The binder covers a face of an OB domain-containing protein from a Theionarchaea archaeon, a surface of strands and loops, edged by a helix, that mixes aromatic and charged side chains. The binder is an antibody Fv. Every structure here is a model, and every binding outcome is a prediction drawn from such models, not a measurement.

The target: MRWEDNIPVINWRDAHKYYNQYVIVEGTIVDTFNSGNVCFLNFHTDYQYFTAVIFACDFPGFLMSPEVFYCGKKVYIIGIIKEYNGSPEIIVKTPQQIRVIRKGGWLYRLQ

The starting design: VH: QVQLLESGAVLARPGTSVKISCKASGFTFTSYGIHWVKQRPGQGLEWIGGNKSYSGKKMYDPKFQGRVTITADTSTSTVFMELSSLRSEDTAVYYCARFPRRFSDYWGQGTLVTVSS VL: DIQMTQSPSSLSASVGDRVTITCKASQDLDIYVSWYQQKPEKAPKSLIYYANILADGVPSRFSGSGSGTDYTLTISSLQPEDFATYYCLQDVRSLKTFGGGTKVEIK

Folding the sequences together gives this model.
Amino acid sequence: MRWEDNIPVINWRDAHKYYNQYVIVEGTIVDTFNSGNVCFLNFHTDYQYFTAVIFACDFPGFLMSPEVFYCGKKVYIIGIIKEYNGSPEIIVKTPQQIRVIRKGGWLYRLQ
Amino acid sequence: QVQLLESGAVLARPGTSVKISCKASGFTFTSYGIHWVKQRPGQGLEWIGGNKSYSGKKMYDPKFQGRVTITADTSTSTVFMELSSLRSEDTAVYYCARFPRRFSDYWGQGTLVTVSS
Amino acid sequence: DIQMTQSPSSLSASVGDRVTITCKASQDLDIYVSWYQQKPEKAPKSLIYYANILADGVPSRFSGSGSGTDYTLTISSLQPEDFATYYCLQDVRSLKTFGGGTKVEIK
């Protein structure tokens, strides 16, 4: 998946300003949860802030359990910001929507 | 254990106000919004409104706008709903609820408000 | 304002029957529909959110489907504990609207 140069890059705290827009969200995933049916990659312990959502039907496309792999990682997430229950989210269908921001040049090769 | 505990049943006269409470425990109060849902006897569910902790903004169904005030006290983890200018059709059970987004929903036990002369 | 039309308003069924309940919205809900179960004198509980994701602890005989304006709750084989009233809820944006409810009664 190739990301176009003109896509806005925003901080996760500002996601609520970009409903229905195609953006790249930057932040560190600080908390994750996987119910078996749905996986959340959270950027804050206030769960009304931006989250990335992965549905179980898309889990096979990921090399590892996404809640384990992405926890603690600084990332870019690309997609359309949707509003659910008054809070911003991106539904991630493939690992190509998430780029781990490298600290040494190795992390891009894991996904 | 997550719990939402509502205040006790209220008997009120028409034209007065009622304020009921919902005390949260077992979860981080500021991580979730708390909403209020009305159910008249034998009738369906009706969303009244709720609060967003992250913006501090209150949201109300237009049918209740102007008569309902939702407030919160973070020091006691308690949400309040005040309904003014009570009428007979306000006789109902009032639930507080934390709706699911990442985890299961939780509901209070319901507070019966009876409006009678 | 988004209007939710839930049908039927009631139905009678036997244990083992397949039950289907529908909600139609006045606007596209994307996938932001939830389904709730309520037993007499009890608070509601969620069954499904994101149109088809089972809430924790909900039996697999419950399923949700639909997109856009049309959504369906299905109980594949009705059990004695499933006799209850069911509500859809739209969760698009910050306002919420319940459907009128469907009472499922024993035949």

Numbering runs sequentially along each chain rather than by an antibody scheme. Binder residues carry VH or VL, and bare residue names belong to the target.

## VL 30 and 50

VL D30 forms a salt bridge with K82, while VL Y50 lies against F55, Y84 and E89 and hydrogen-bonds to E89. How is predicted binding affected by VL D30W + VL Y50H?

Very negatively. The candidate finds no reliable pose. Removing a charge pair and shrinking a well-surrounded ring could each be responsible.

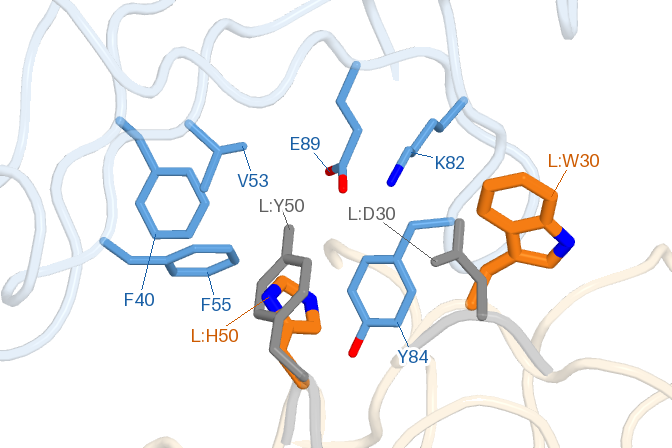
VL D30W + VL Y50H on the earlier pose near F55, K82, Y84 and E89, with old side chains gray, new ones orange and target residues blue. In every panel, a dashed line is a polar contact in that particular model; the description keeps to bonds found in a majority of the models.

## VL 32 and 49

VL Y32 touches K82 and Y84 and hydrogen-bonds to E89. The framework residue VL Y49 grazes V38 and Y84. Does predicted binding rise after VL Y32Q + VL Y49P?

No, it falls sharply, and the model cannot place the binder with confidence. Glutamine lacks tyrosine's flat packing face, and proline may distort the framework beside CDR-L2.

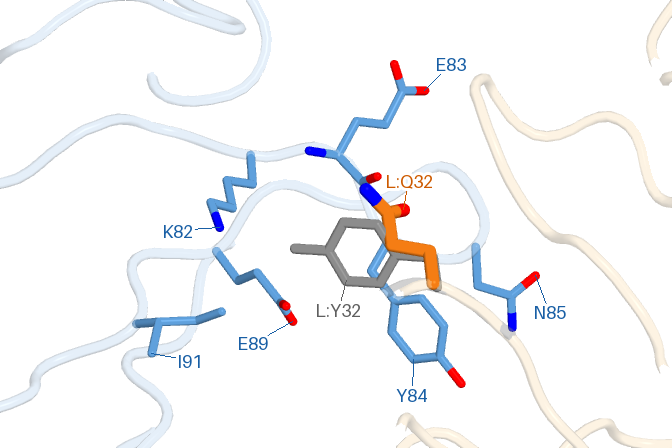
VL Y32Q on the earlier pose, near K82, Y84 and E89.

## VH 52 and VL 94

VH K52 rests on G86 and hydrogen-bonds to its backbone, while VL S94 brushes E83 and G86. Would VH K52Q + VL S94F be expected to raise or lower binding?

Neither, most likely, so the starting design stays. Glutamine keeps the hydrogen bond, and phenylalanine only skims the target. VH Y54 gains contacts with Y19, G86 and P88, without evident benefit.

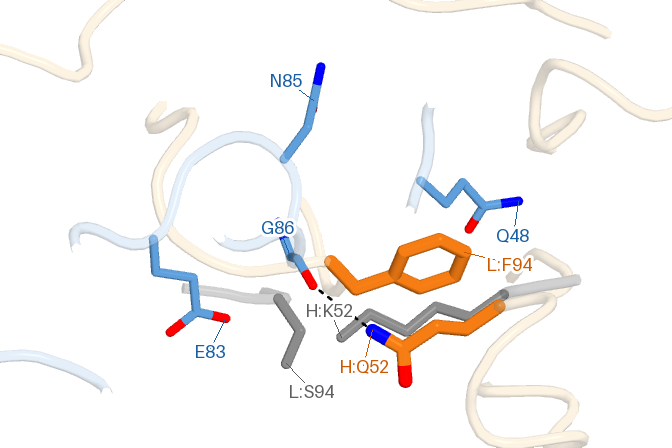
VH K52Q + VL S94F near Q48, E83, N85 and G86.

## VH 53 and 100

VH S53 hydrogen-bonds to D46 and Q48, and the backbone of VH P100 to Y84. What does VH S53N + VH P100W do to predicted binding?

It weakens it greatly, leaving no dependable pose. Tryptophan may be too bulky for this part of CDR-H3, though the asparagine could also contribute.

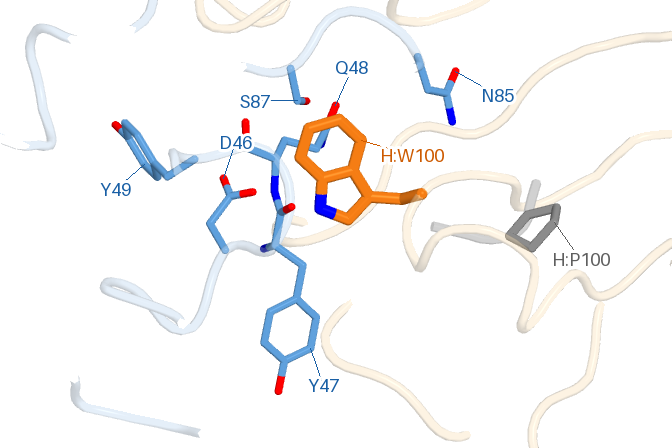
VH P100W on the earlier pose, near Y47, Q48, N85 and S87.

## VH 32 and 55

VH Y32 packs against Y47, and VH S55 has no lasting contact. Does computed binding rise with VH Y32F + VH S55K?

Yes, it rises, and both replacements carry forward. Phenylalanine still meets Y47, so the hydroxyl seems dispensable. Lysine only brushes D46 and Q48, though its charge may suit the acidic D46. With VH Y54 losing Y49 and VH R101 losing a bond to P88, the contacts do not really explain the gain.

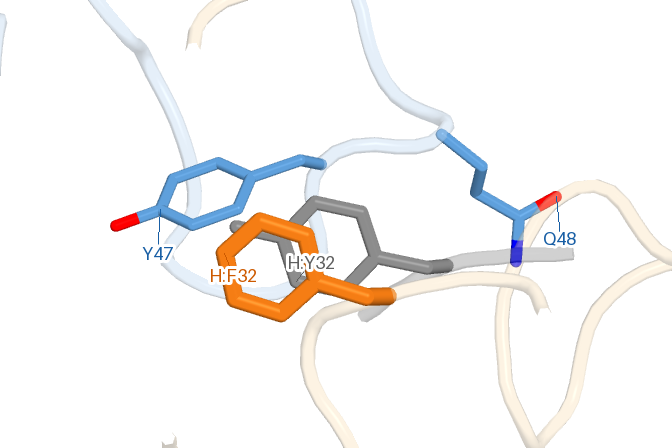
VH Y32F beside Y47 and Q48.

## VH 31 and VL 94

VH S31 hydrogen-bonds to the T45 backbone and meets Y47 through packing and a backbone bond. VL S94 lightly touches E83 and G86. Against the best design so far, should VH S31K + VL S94N raise or lower binding?

Lower it steeply, the prediction says. No convincing complex forms, so there are no contacts to show which replacement is responsible.

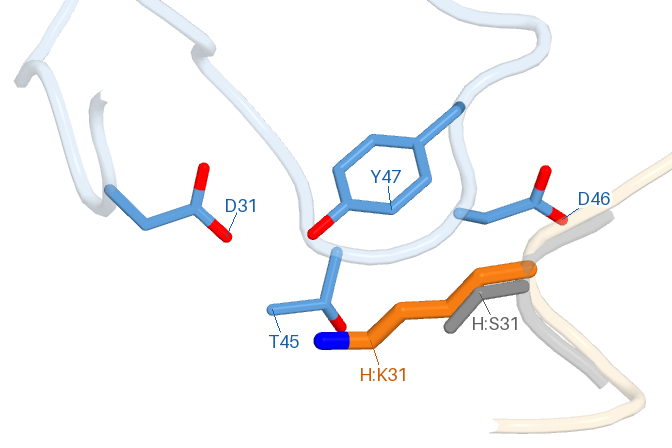
VH S31K on the earlier pose, near T45, D46 and Y47.

## VH 103 and VL 53

VH F103 sits against F33 and Y47, and VL I53 against N37, V38 and F55. How does predicted binding respond to VH F103L + VL I53Y?

Very poorly. Leucine makes no stable contact, tyrosine keeps only F55, and VH K52 and VH S53 each lose a hydrogen bond. Leucine probably lacks the ring's reach, while tyrosine may fit poorly where a compact, branched side chain sat.

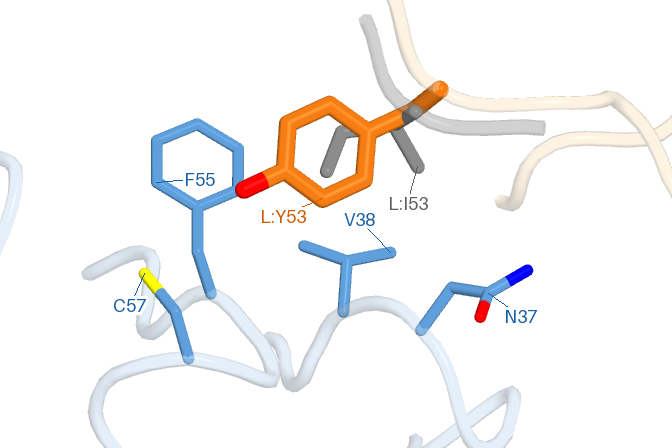
VL I53Y near N37, V38 and F55.

## VL 53 and 93

VL I53 covers N37, V38 and F55. VL R93 leans on E83 and shares a backbone hydrogen bond with G86. Is binding predicted to rise after VL I53S + VL R93G?

No, it drops far, with no settled pose. Serine offers little to a hydrophobic patch, and glycine may loosen CDR-L3.

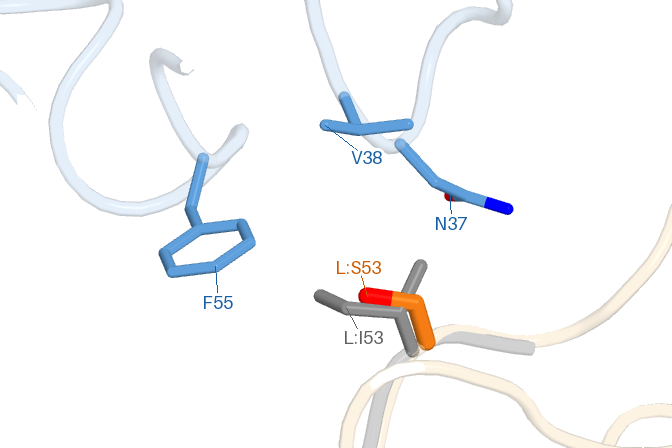
VL I53S on the earlier pose, near N37, V38 and F55.

## VH 31 with VL 91 and 93

VH S31 bonds to T45 and Y47. VL D91 and VL R93 touch Y84 and E83 respectively, and make backbone bonds to N85 and G86. Would we expect VH S31F + VL D91T + VL R93Y to raise or lower binding?

Lower it greatly, in all likelihood. Phenylalanine touches T45 and D46 without hydrogen bonding, threonine preserves its position's contacts, and tyrosine loses the G86 bond. VH S53 also releases D46. Losses on both chains plausibly add up.

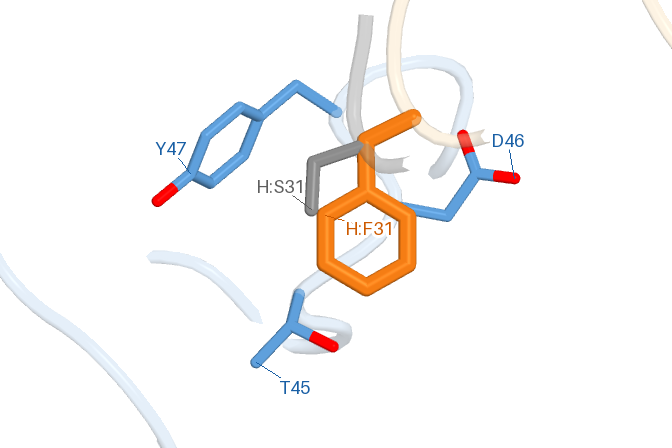
VH S31F beside T45, D46 and Y47.

## VH 30 and VL 31

VH T30 grazes D46, and VL I31 packs against F55. How is modelled binding affected by VH T30V + VL I31S?

Very negatively, and the pose becomes uncertain. Stripping hydrophobic cover from F55 is a plausible cause, although the valine is not tested alone.

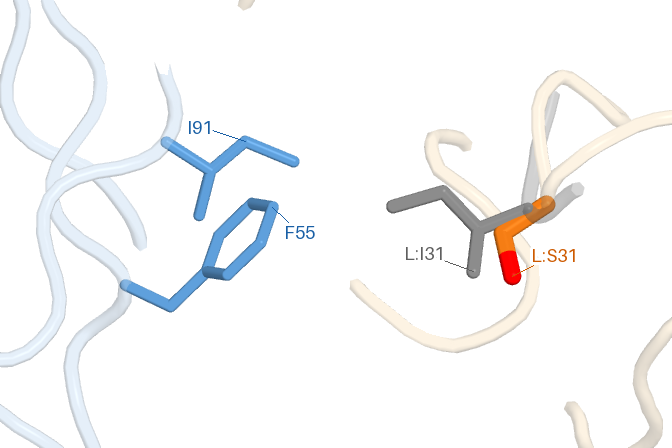
VL I31S on the earlier pose, near F55 and I91.

## VH 53 and 102

VH S53 hydrogen-bonds to D46 and Q48. VH R102 touches F40, Y47 and T51, and bonds to N42 and the backbones of Y47 and Y49. Does predicted binding rise after VH S53K + VH R102Q?

Yes, it rises, and this becomes the best design so far. Lysine forms a salt bridge with D46 and lies along Q48 and Y49, while glutamine retains F40 and N42. VH Y54 gains packing, though VH K52 leaves G86 and VH F103 leaves F33. The new charge pair may drive the gain, but the replacements arrive together.

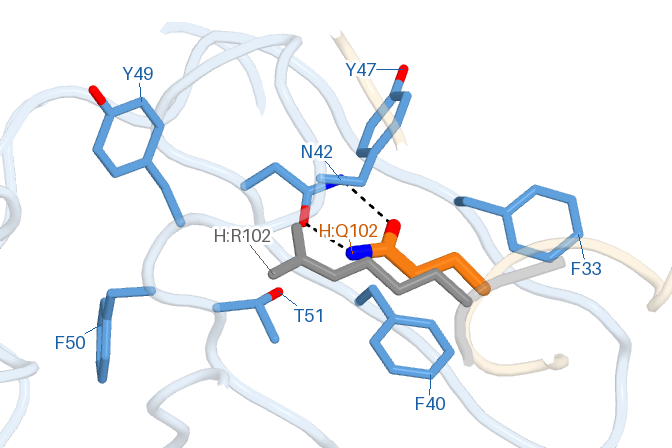
VH R102Q near F40, N42, Y47 and T51.

## VH 31 and VL 96

VH S31 still bonds to T45 and Y47, and VL K96 hydrogen-bonds to N85. Should VH S31K + VL K96L raise or lower predicted binding?

Neither, and the candidate is set aside. The new lysine lies along T45, D46 and Y47, keeping the backbone bond to Y47, while leucine rests on N85. Packing may offset the lost hydrogen bonds. Lysine is tolerated here, so its earlier result probably reflects VL S94N or the different background.

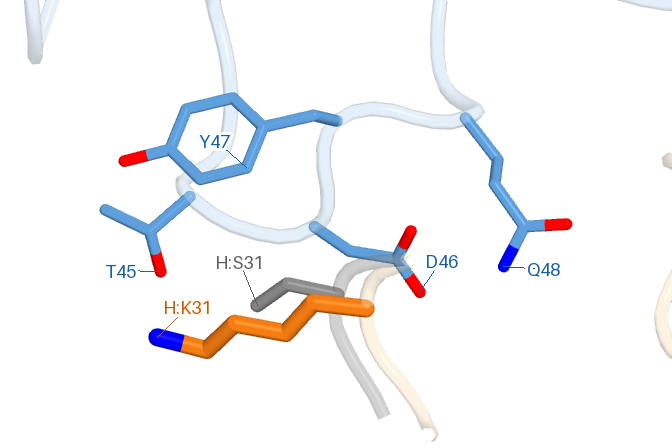
VH S31K beside T45, D46, Y47 and Q48.

## VH 32 and VL 50

VH F32 meets Y47. VL Y50 nestles among F40, F55, Y84 and E89, hydrogen-bonding to E89. What happens to predicted binding with VH F32I + VL Y50W?

It suffers badly, and no trustworthy pose emerges. Tryptophan, like histidine earlier, may be unable to match tyrosine's fit and hydroxyl, but losing the ring beside Y47 could matter too.

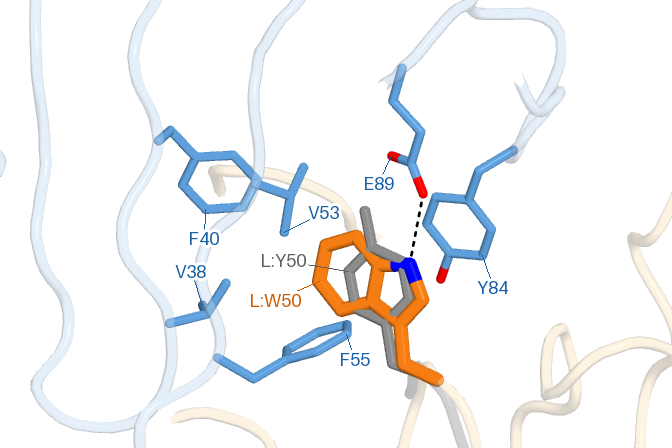
VL Y50W on the earlier pose, near F40, F55, Y84 and E89.

## VH 52, 54 and 100

VH K52 now lacks a lasting contact, VH Y54 touches H16 and Y49, and the VH P100 backbone bonds to Y84. Does computed binding rise after VH K52Y + VH Y54L + VH P100S?

Yes, it rises, and all three are kept. Tyrosine covers N85 and G86, leucine adds P88 to H16 and Y49, and serine just brushes N85. VH S31 shifts from T45 and Y47 to D46, and both it and VH T30 make backbone bonds to Q48. Fuller packing by CDR-H2 may explain the gain, though no replacement is isolated.

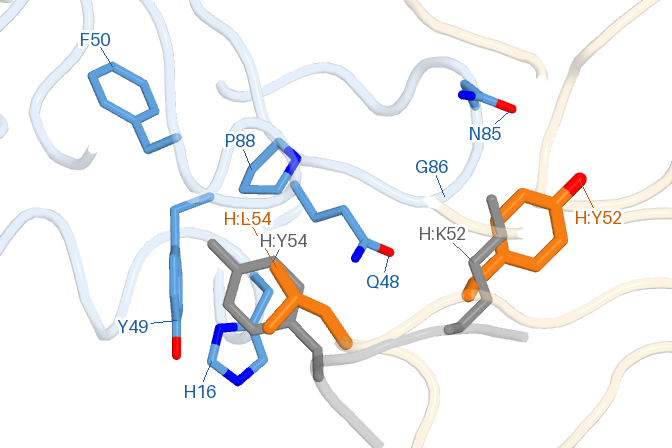
VH K52Y + VH Y54L near H16, Y49, N85, G86 and P88.

## VH 31 and VL 32

VH S31 touches D46 and bonds through its backbone to Q48. VL Y32 packs against K82 and Y84 and hydrogen-bonds to E89. Would VH S31H + VL Y32F be expected to raise or lower binding?

Neither, most likely, so nothing is adopted. Histidine keeps serine's contacts and adds a bond to the T45 backbone. Phenylalanine loses the E89 bond but keeps the packing, suggesting that the ring matters more than its hydroxyl.

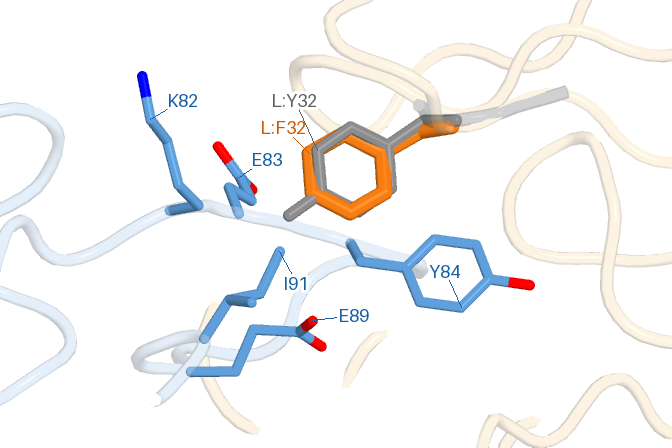
VL Y32F near K82, Y84 and E89.

## VH 54 and 99 with VL 53

VH L54 touches H16, Y49 and P88, the VH F99 backbone bonds to N85, and VL I53 covers N37, V38 and F55. How is predicted binding affected by VH L54V + VH F99Y + VL I53Y?

Very negatively. Valine trades Y49 and P88 for Q48, VH Y99 bonds to Y84 instead of N85, and VL Y53 loses F55. The CDR-H1 bonds to Q48 also go. Valine may be too short, and tyrosine again covers only part of isoleucine's patch.

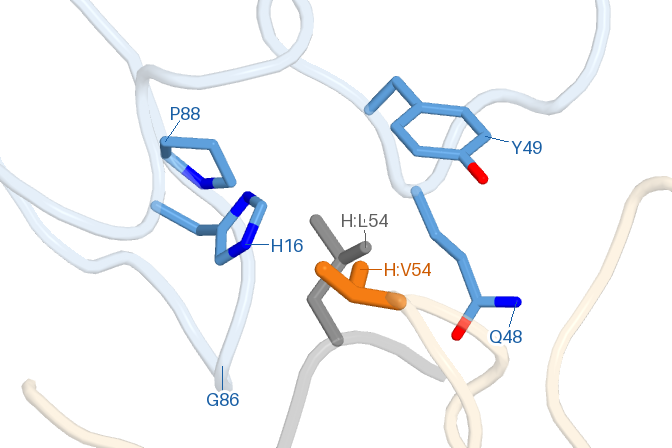
VH L54V near H16, Q48, Y49 and P88.

## What this target wants

The best design overall carries VH Y32F + VH K52Y + VH S53K + VH Y54L + VH S55K + VH P100S + VH R102Q. It is predicted to bind far better than the start, with a confidently modelled interface.

Its sequence: VH: QVQLLESGAVLARPGTSVKISCKASGFTFTSFGIHWVKQRPGQGLEWIGGNYKLKGKKMYDPKFQGRVTITADTSTSTVFMELSSLRSEDTAVYYCARFSRQFSDYWGQGTLVTVSS VL: DIQMTQSPSSLSASVGDRVTITCKASQDLDIYVSWYQQKPEKAPKSLIYYANILADGVPSRFSGSGSGTDYTLTISSLQPEDFATYYCLQDVRSLKTFGGGTKVEIK

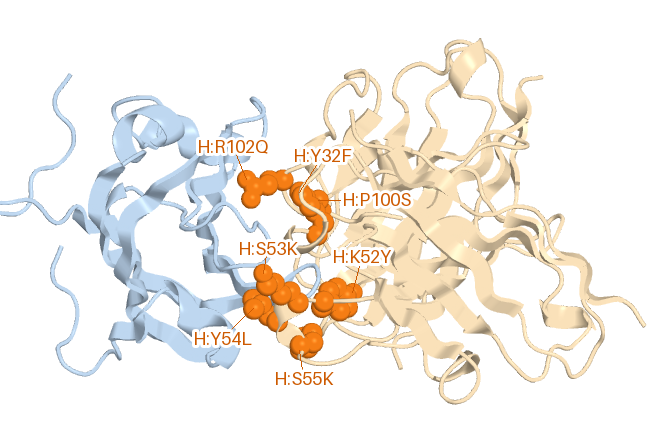
The whole final complex, with the target pale blue, the binder pale orange and the side chains that differ from the start as orange spheres.

The predictions favor hydrophobic cover for F55 from VL I31, VL I53 and VL Y50, whose hydroxyl also reaches E89. They favor an aromatic ring at VL 32 against K82 and Y84, and retain VH F103 against Y47.

Charges are paired in the final model: VH K53 with D46, VH K55 with E83, VH R101 (never varied) with E89, and VL D30 with K82. The favored design also has a ring at VH 52 over N85 and G86, leucine at VH 54 among H16, Y49 and P88, and glutamine at VH 102 bonding to N42. VH 31 accepts serine, lysine or histidine in the right setting.

Because replacements always come in groups, the warnings are inferences. The predictions disfavor serine facing F55, tyrosine at VL 53, histidine or tryptophan at VL 50, tryptophan at VH 100, and giving up the rings that meet Y47 and Y84 from VH 32, VH 103 and VL 32.